How does a small helical protein grip a surface that mixes charges of both signs with exposed hydrophobic groups? The target is a transcriptional regulator from Mesorhizobium, possibly one domain of it. Its site combines arginines and carboxylates on helices with aromatic and aliphatic side chains and a stretch of loop. The binder is a 92-residue minibinder that faces it mainly through helices 2 and 4.

Target sequence: MATDIGSDVKPDKISLRPVIGLTEGLSKGDLEQITIEAIRTHRRLRDAADTRCEEWRQTLSTEALDTVGPARIAYVVAMIEMHAQQAALSTLLDLLGHVPSVPAD

Starting binder: MSLREIARRLERLLERSGSKGKANRAEGIRVFLKLLTLEDLLDEIIATGDRSGLEKVEEILEYVERNRGSLPETMEEIIVRIIKRIERAVKQ

Computed backbone of the complex, before any changes:
Amino acid sequence: MATDIGSDVKPDKISLRPVIGLTEGLSKGDLEQITIEAIRTHRRLRDAADTRCEEWRQTLSTEALDTVGPARIAYVVAMIEMHAQQAALSTLLDLLGHVPSVPAD
Amino acid sequence: MSLREIARRLERLLERSGSKGKANRAEGIRVFLKLLTLEDLLDEIIATGDRSGLEKVEEILEYVERNRGSLPETMEEIIVRIIKRIERAVKQ
């Protein structure tokens, strides 16, 4: 009941209204640099989540299956952080209007 | 569809990618975001063993393959990352 209204409106963009406000008035070049950094941040967050996933999978071979341990929690937290940042990245791409070239490190 | 098959389809996208990226900028954003979603689905499949997301994986691969003319340069990096993730999982 409480969430049906949000599902049709693409809540990703709504949840990122502060991003729209913060970027108002920036030049296209400045917005592009911010978006490039957001792509790099997304890479780092996904790499961190992959690392937590592997650590958690290794605990499944040695722990009781019916407990939620710190490795699973760390994985869930990393995934939440990555998905939240991914929503900001999606908004930045829409604002910029194209996917920028990202220099390798 | 197997993880190895997914990896091979992604490799073919890299072989044919011209990195032009100017034919349709809005389409490029959609393709980029679809690849991020593909990565999410594969991470779930690999982490949990739950293969229920494979139907969606197929849909995304078909979409990206249909729209390969709109592939932005940064997608090669994402595709390589996904392939490496799959290769690591298959070795286990």
């Amino acid at each position: 009941m409480a969430t049906d209204i949000g599902s049709d409106v693409k809540p990703d963009k709504i949840s990122l209204r502060p991003v729209i406000g913060l970027t108002e008035g920036l030049s296209k070049g400045d917005l592009e640099q911010i978006t490039i950094e957001a792509i790099r941040t997304h890479r780092r967050l996904r790499d961190a989540a992959d690392t937590r996933c592997e650590e958690w999978r290794q605990t499944l071979s040695t722990e009781a299956l019916d407990t939620v341990g710190p490795a699973r929690i760390a994985y869930v937290v990393a995934m939440i952080e990555m998905h939240a940042q991914q929503a900001a990245l999606s908004t930045l791409l829409d604002l910029l209007g194209h996917v920028p070239s990202v220099p390798a490190d | 569809m197997s993880l190895r098959e997914i990896a091979r389809r992604l490799e073919r996208l890299l072989e044919r990618s011209g990195s032009k990226g100017k034919a349709n900028r809005a389409e490029g954003i959609r393709v980029f975001l679809k690849l991020l979603t593909l990565e999410d689905l594969l991470d779930e499949i690999i982490a949990t063993g739950d293969r229920s997301g494979l139907e969606k994986v197929e849909e995304i691969l078909e979409y990206v393959e249909r729209n390969r003319g709109s592939l932005p340069e940064t997608m090669e990096e994402i595709i390589v990352r996904i392939i490496k993730r799959i290769e690591r999982a298959v070795k286990q």

All structures and binding outcomes here come from computation, and none is measured. Each variant is built on the current lead and compared with it.

The first variant is T48F, on binder helix 2, where the threonine has no stable contact with the target. The change is predicted to be favorable for binding. F48 lies against target C53 and W56, and binder T74 gains hydrogen bonds to the target backbone at R43 and P100. The larger ring probably reaches hydrophobic surface that threonine leaves uncovered. This variant becomes the current lead.

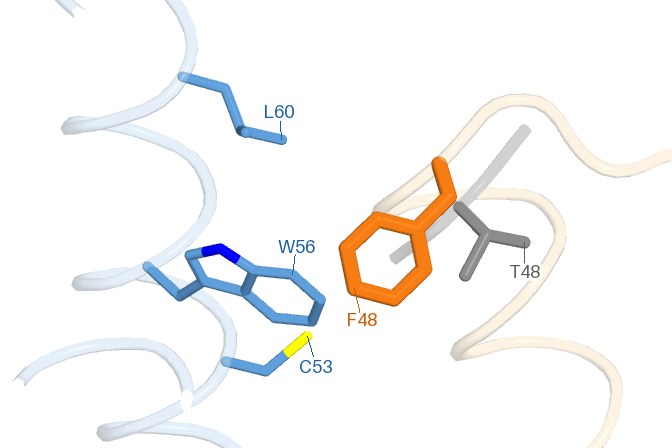
T48F near target C53, W56 and L60, with the old side chain in gray, the new one in orange and target residues in blue. Throughout, dashed lines are the polar contacts of just the one model drawn; the text goes by what most predictions agree on, which may be fewer bonds.

F32Y adds a hydroxyl to a helix 2 ring that rests on target L89, L93 and V99. In its presence, modelled binding appears enhanced. Y32 keeps L93 and V99 but leaves L89. Elsewhere, binder D43 meets target M79 and eases away from target D50, while binder A47 reaches target Y75. No hydrogen bond from the hydroxyl to the target appears, so the benefit may come from a small shift in seating. The lead now carries T48F/F32Y.

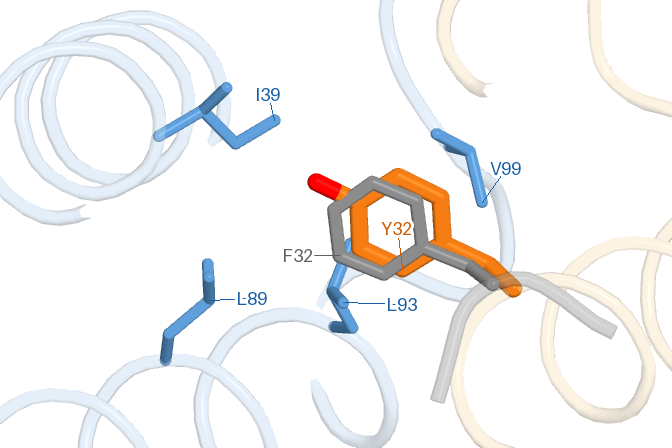
F32Y with target I39, L89, L93 and V99.

E39D shortens a helix 2 glutamate that lies along target R46 and forms a salt bridge with it. With this change in the binder, predicted affinity falls. D39 still touches R46, but it loses the bridge and sits near the like charge of target D50. The extra methylene of glutamate seems to place the carboxylate better, and it stays.

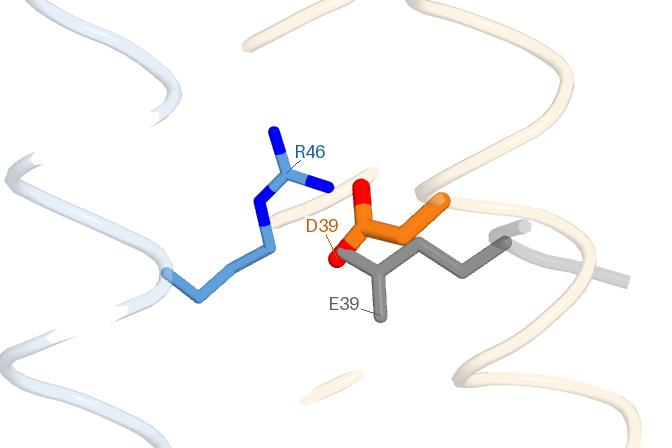
E39D beside target R46.

R85Q removes the charge from a helix 4 arginine paired with target D50. The change is computed to be strongly unfavorable. Q85 makes no lasting contact, and binder D43 is now close to D50. The arginine likely both holds this target carboxylate and offsets the binder's own acid nearby. The lead keeps R85.

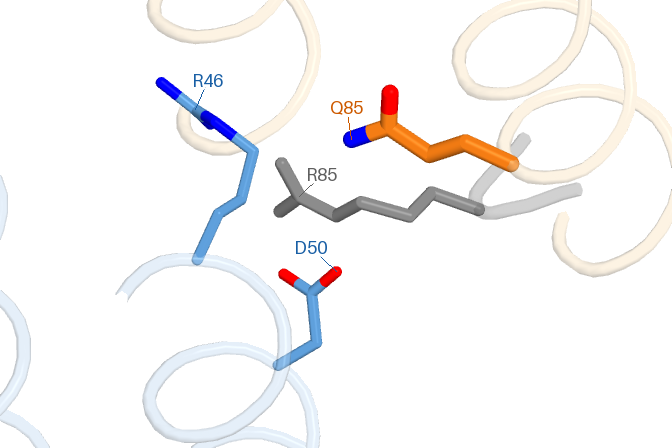
R85Q with target R46 and D50.

G28Q places a side chain on helix 2 where glycine only grazes target V99. Predicted binding appears diminished. Q28 gains nothing beyond the same glancing contact, and binder T74 loses its packing and backbone hydrogen bond with target V102. The added bulk may disturb how the binder meets this loop, so glycine is retained.

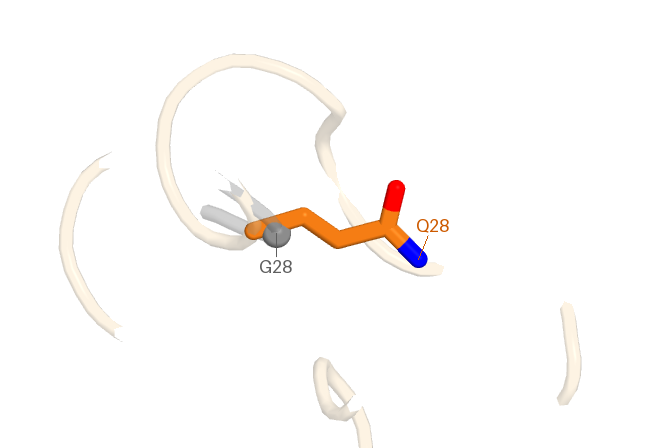
G28Q, with no target residue close enough to be drawn.

R88K exchanges one cation for another on helix 4, where arginine bridges target D50 and E54 and lies against E54. Modelled affinity falls sharply. K88 holds neither acid, so charge alone seems insufficient. Arginine's longer reach and broad guanidinium group probably let it span the pair, and it stays in the lead.

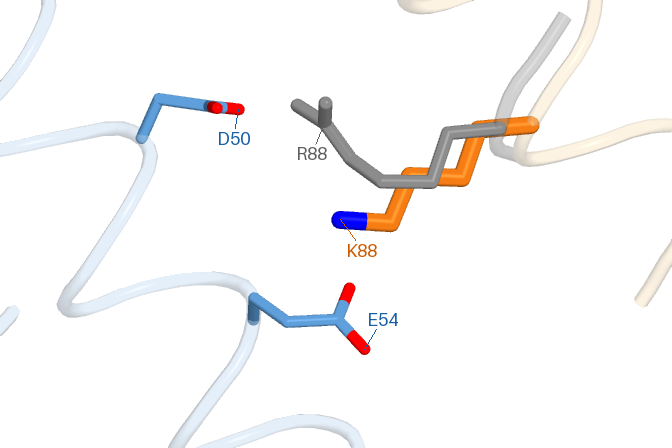
R88K with target D50 and E54.

D43E lengthens a helix 2 aspartate that pairs with target R46 and touches target M79. The change is predicted to be very unfavorable. E43 loses both partners and lies near target D50, while binder D40 gives up target H83 and Q86. The longer chain appears to carry its charge away from the arginine and toward repulsion. Aspartate is kept.

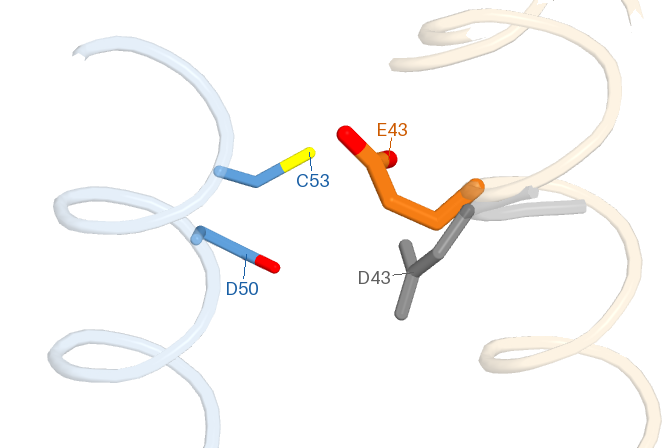
D43E with target D50 and C53, the old binder laid onto the new pose.

E77Y replaces a helix 4 glutamate that forms a salt bridge with target R43 and also touches target A104. With tyrosine present, computed binding appears greatly diminished. Y77 still lies against R43 but cannot pair with its charge, and binder R88 loses its bridge to target D50. Ring packing seems a poor substitute for the ion pair, so the change is dropped.

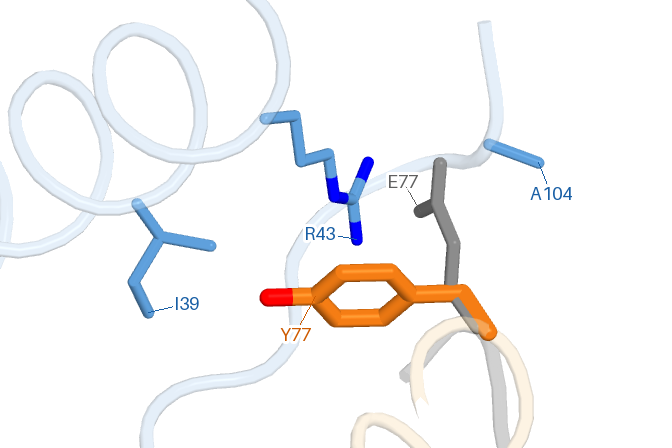
E77Y with target I39, R43 and A104.

R30M alters a helix 2 arginine that has no persistent target contact. With methionine there, predicted affinity falls steeply. M30 has no partner either, and the only interface loss is the hydrogen bond from binder T74 to the target V102 backbone. The contacts do not explain so large an effect, though longer-range attraction to target D94 may contribute. R30 remains.

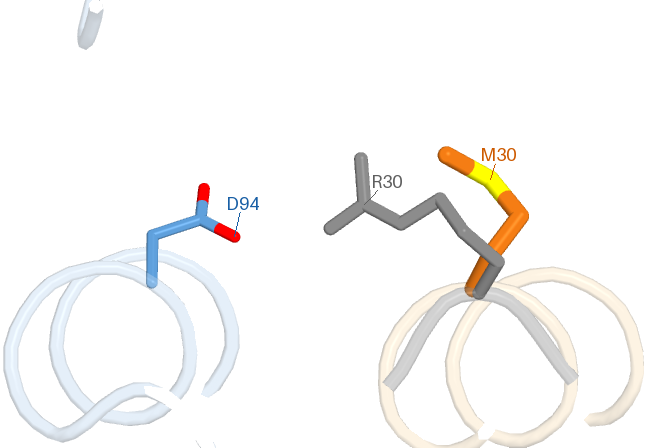
R30M with target D94.

R25S trims a helix 2 arginine that rests against target H98. The change is expected to be neutral for binding. Serine still touches H98 and the other contacts hold, which suggests that neither length nor charge matters much here. The current lead is unchanged.

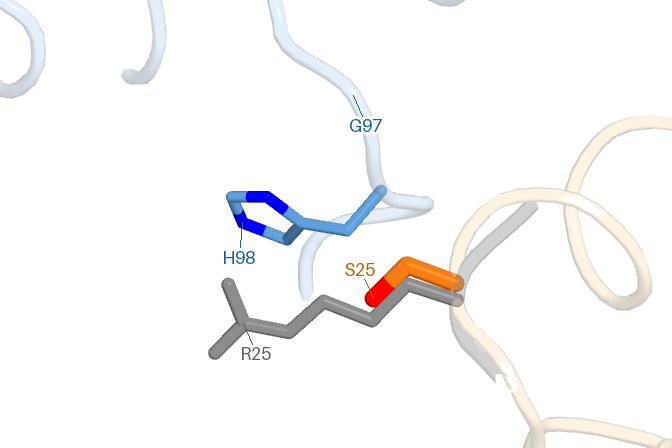
R25S with target G97 and H98.

A89G removes a methyl group from helix 4, at a position with no regular target contact. In its presence, modelled binding appears much diminished. G89 also has no partner, yet distant binder T74 loses target V99 and its backbone hydrogen bonds to P100 and V102. Glycine may loosen the helix that carries R85 and R88, although the contacts do not establish this. Alanine stays.

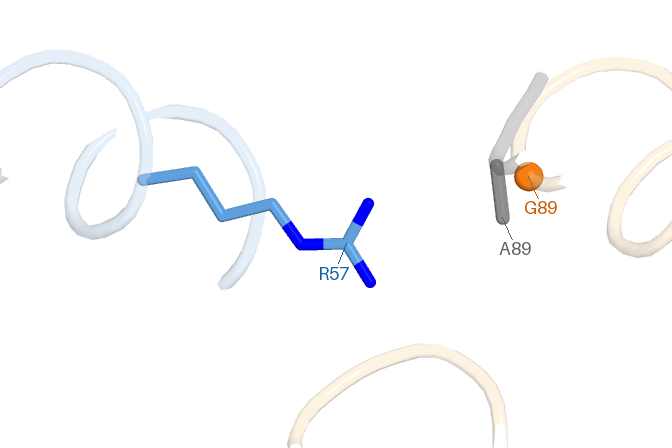
A89G with target R57.

I46D puts an acid on helix 2, where the isoleucine backbone hydrogen-bonds to target R57. Computed affinity falls a long way. D46 does form a salt bridge with R57, but the backbone bond goes, as do the contacts of binder D43 with target M79 and binder R81 with target R46. Aspartate is a poor helix former, and that cost may outweigh the new ion pair. The variant is set aside.

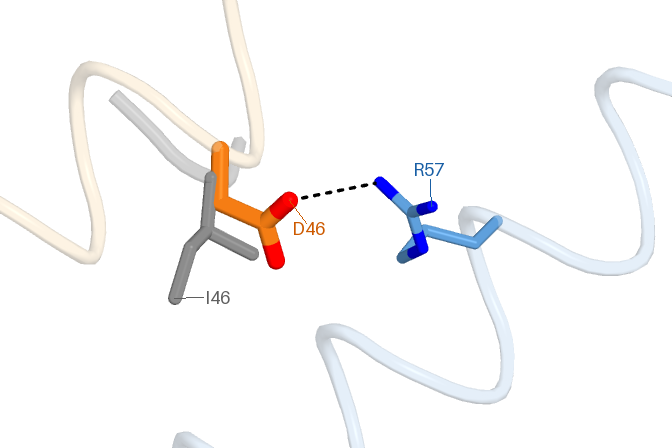
I46D beside target R57.

R88H tests an imidazole in place of the binder arginine that spans target D50 and E54. The change is predicted to be highly unfavorable. H88 engages neither, and binder D43, I46 and A47 lose their contacts with target M79, R57 and Y75, respectively. Histidine is short and mostly uncharged. Together with the lysine result, this points to a need for both reach and charge, and R88 is kept.

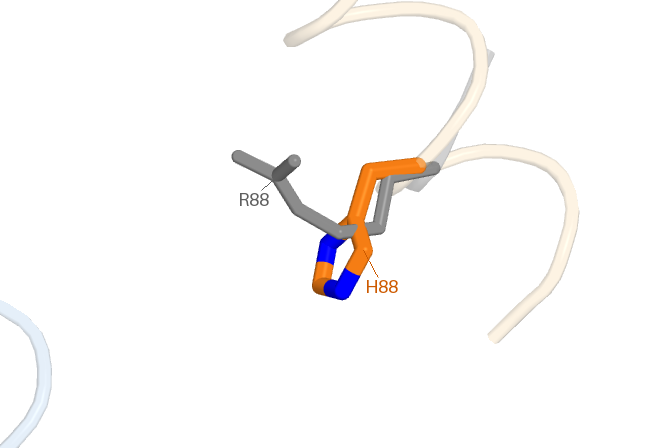
R88H with the old binder laid onto the new pose and no target residue close enough to be drawn.

A47F enlarges a helix 2 alanine that touches target Y75. With the ring present, predicted binding appears diminished. F47 contacts target C53, W56, R57 and L60, but Y75 is lost, along with the backbone bond from binder I46 to R57. A second ring beside F48 may crowd this patch despite covering more of it. The lead retains alanine.

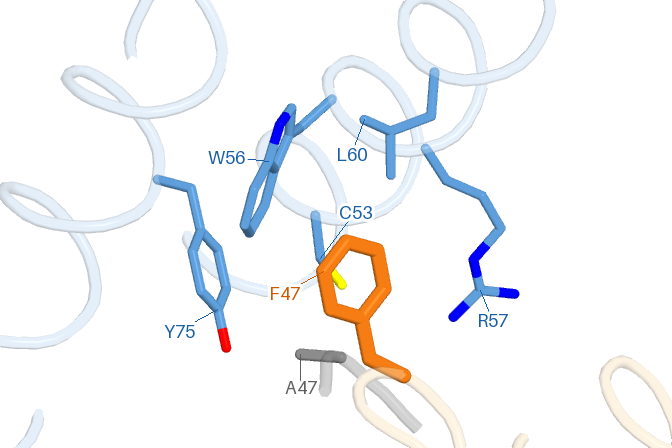
A47F with target C53, W56, R57, L60 and Y75.

L33S swaps a helix 2 leucine lying on target S90 for a small polar residue. Modelled affinity holds. S33 loses that contact and binder R88 loses its bridge to target E54, while binder R25 gains a hydrogen bond to target H98. Either the leucine contributes little or these shifts cancel. The change is not carried forward.

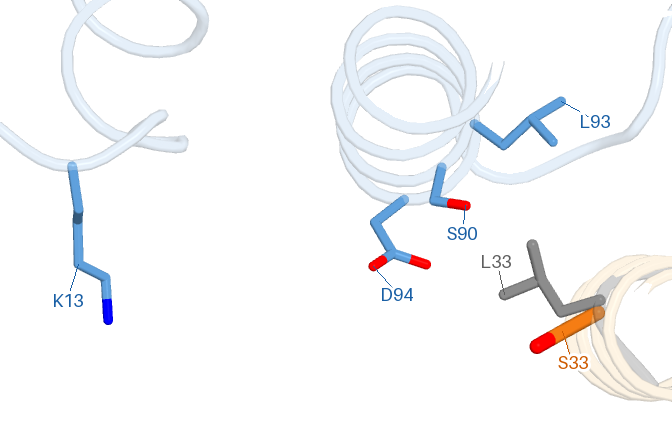
L33S with target K13, S90, L93 and D94.

R30K substitutes lysine for the helix 2 arginine that lacks a stable target partner. The change is computed to be neutral. K30 likewise makes no lasting contact, and the interface is unaltered. Since lysine is tolerated and methionine is not, positive charge may be what matters here, either toward the target or within the binder. The lead keeps R30.

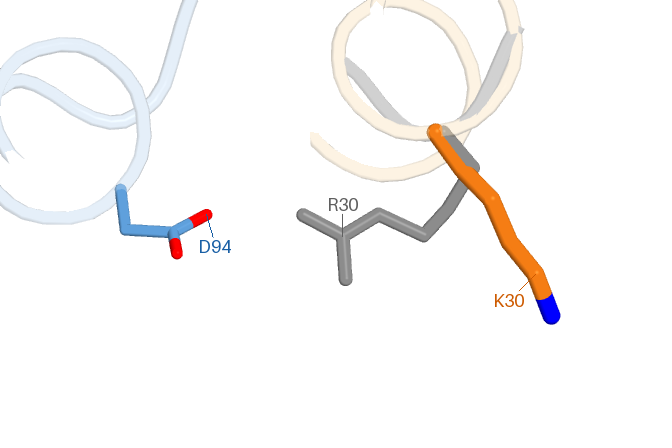
R30K with target D94.

I29V takes one carbon from a helix 2 isoleucine nestled against target L93, G97 and H98. In its presence, predicted binding appears enhanced. V29 touches the same residues and nothing shifts elsewhere, so the contacts leave the gain unexplained. The smaller branched side chain may simply fit more easily where the target helix gives way to loop. The current lead becomes T48F/F32Y/I29V.

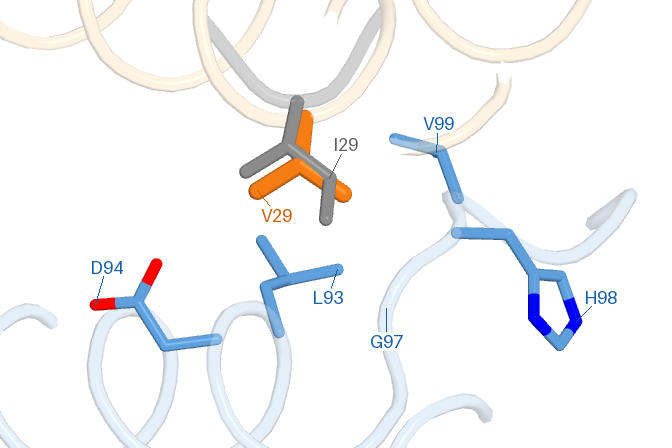
I29V with target L93, D94, G97, H98 and V99.

E39D is now made on this lead, whose glutamate still packs and pairs with target R46. Expected affinity falls. This time D39 keeps the salt bridge, but binder R88 loses its bridge to target D50 and its packing on E54. A broken R46 pair therefore cannot explain both aspartate results. More likely the shorter side chain unsettles the surrounding charge network, and E39 stays.

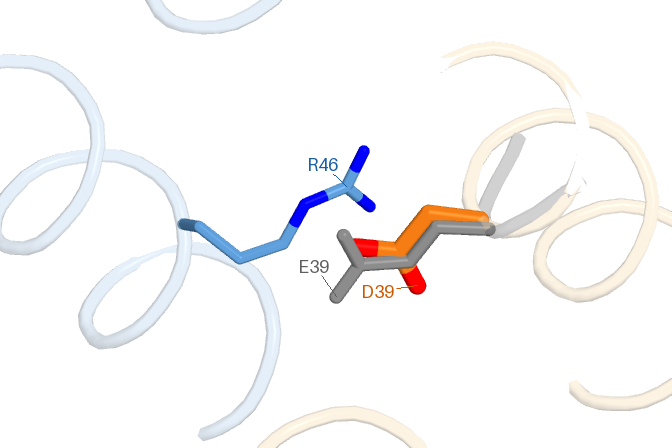
E39D in the V29 background, beside target R46.

P72N replaces a binder loop proline that sits against target V99. The change is predicted to be neutral for binding. N72 hydrogen-bonds to the V99 backbone, and binder E73 picks up target S101 and P103. Meanwhile binder T74 loses packing on target V102, and R88 loses its bridge to target D50. Gains and losses appear to balance, and proline is retained.

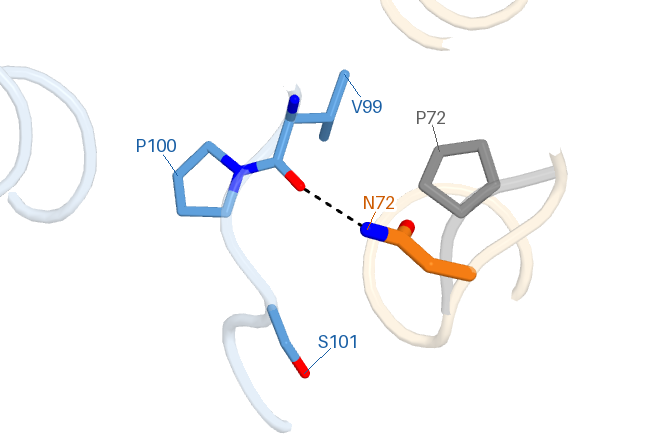
P72N with target V99, P100 and S101.

The best design overall is T48F/F32Y/I29V. Its predicted binding is far better than that of the starting binder, and its interface is modelled with confidence.

Final binder: MSLREIARRLERLLERSGSKGKANRAEGVRVYLKLLTLEDLLDEIIAFGDRSGLEKVEEILEYVERNRGSLPETMEEIIVRIIKRIERAVKQ

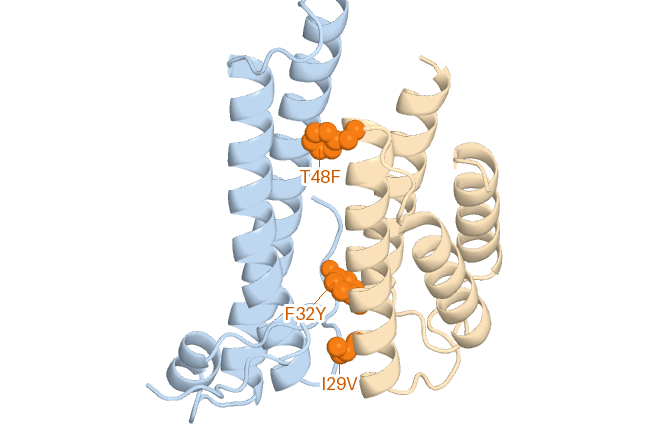
The whole final complex, with the target in pale blue, the binder in pale orange and the side chains that differ from the start as orange spheres.

The predictions favor a binder with closely matched charges in the middle of the site and hydrophobic contacts on either side. Target R46 takes a cluster of binder acids, E39, D40 and D43, with glutamate preferred at 39 and aspartate at 43. Target R43 calls for an acid at binder 77. Target D50 and E54 are best met by arginines at binder 85 and 88.

On one side, the models favor an aromatic ring at binder 48 against target W56 and Y75, with a small residue beside it at 47. On the other, they favor valine at 29 and tyrosine at 32 over target L93 and the adjoining loop, whose backbone binder T74 hydrogen-bonds. Binder positions 25, 33 and 72 tolerate the small polar residues tried, and position 30 appears to need a cation despite having no direct partner.

The changes to avoid, by these predictions, are neutralizing or resizing the paired charges, adding bulk at binder 28 or 47, and placing aspartate at 46 or glycine at 89. A new salt bridge or a broader contact patch does not by itself improve predicted binding when existing contacts are displaced.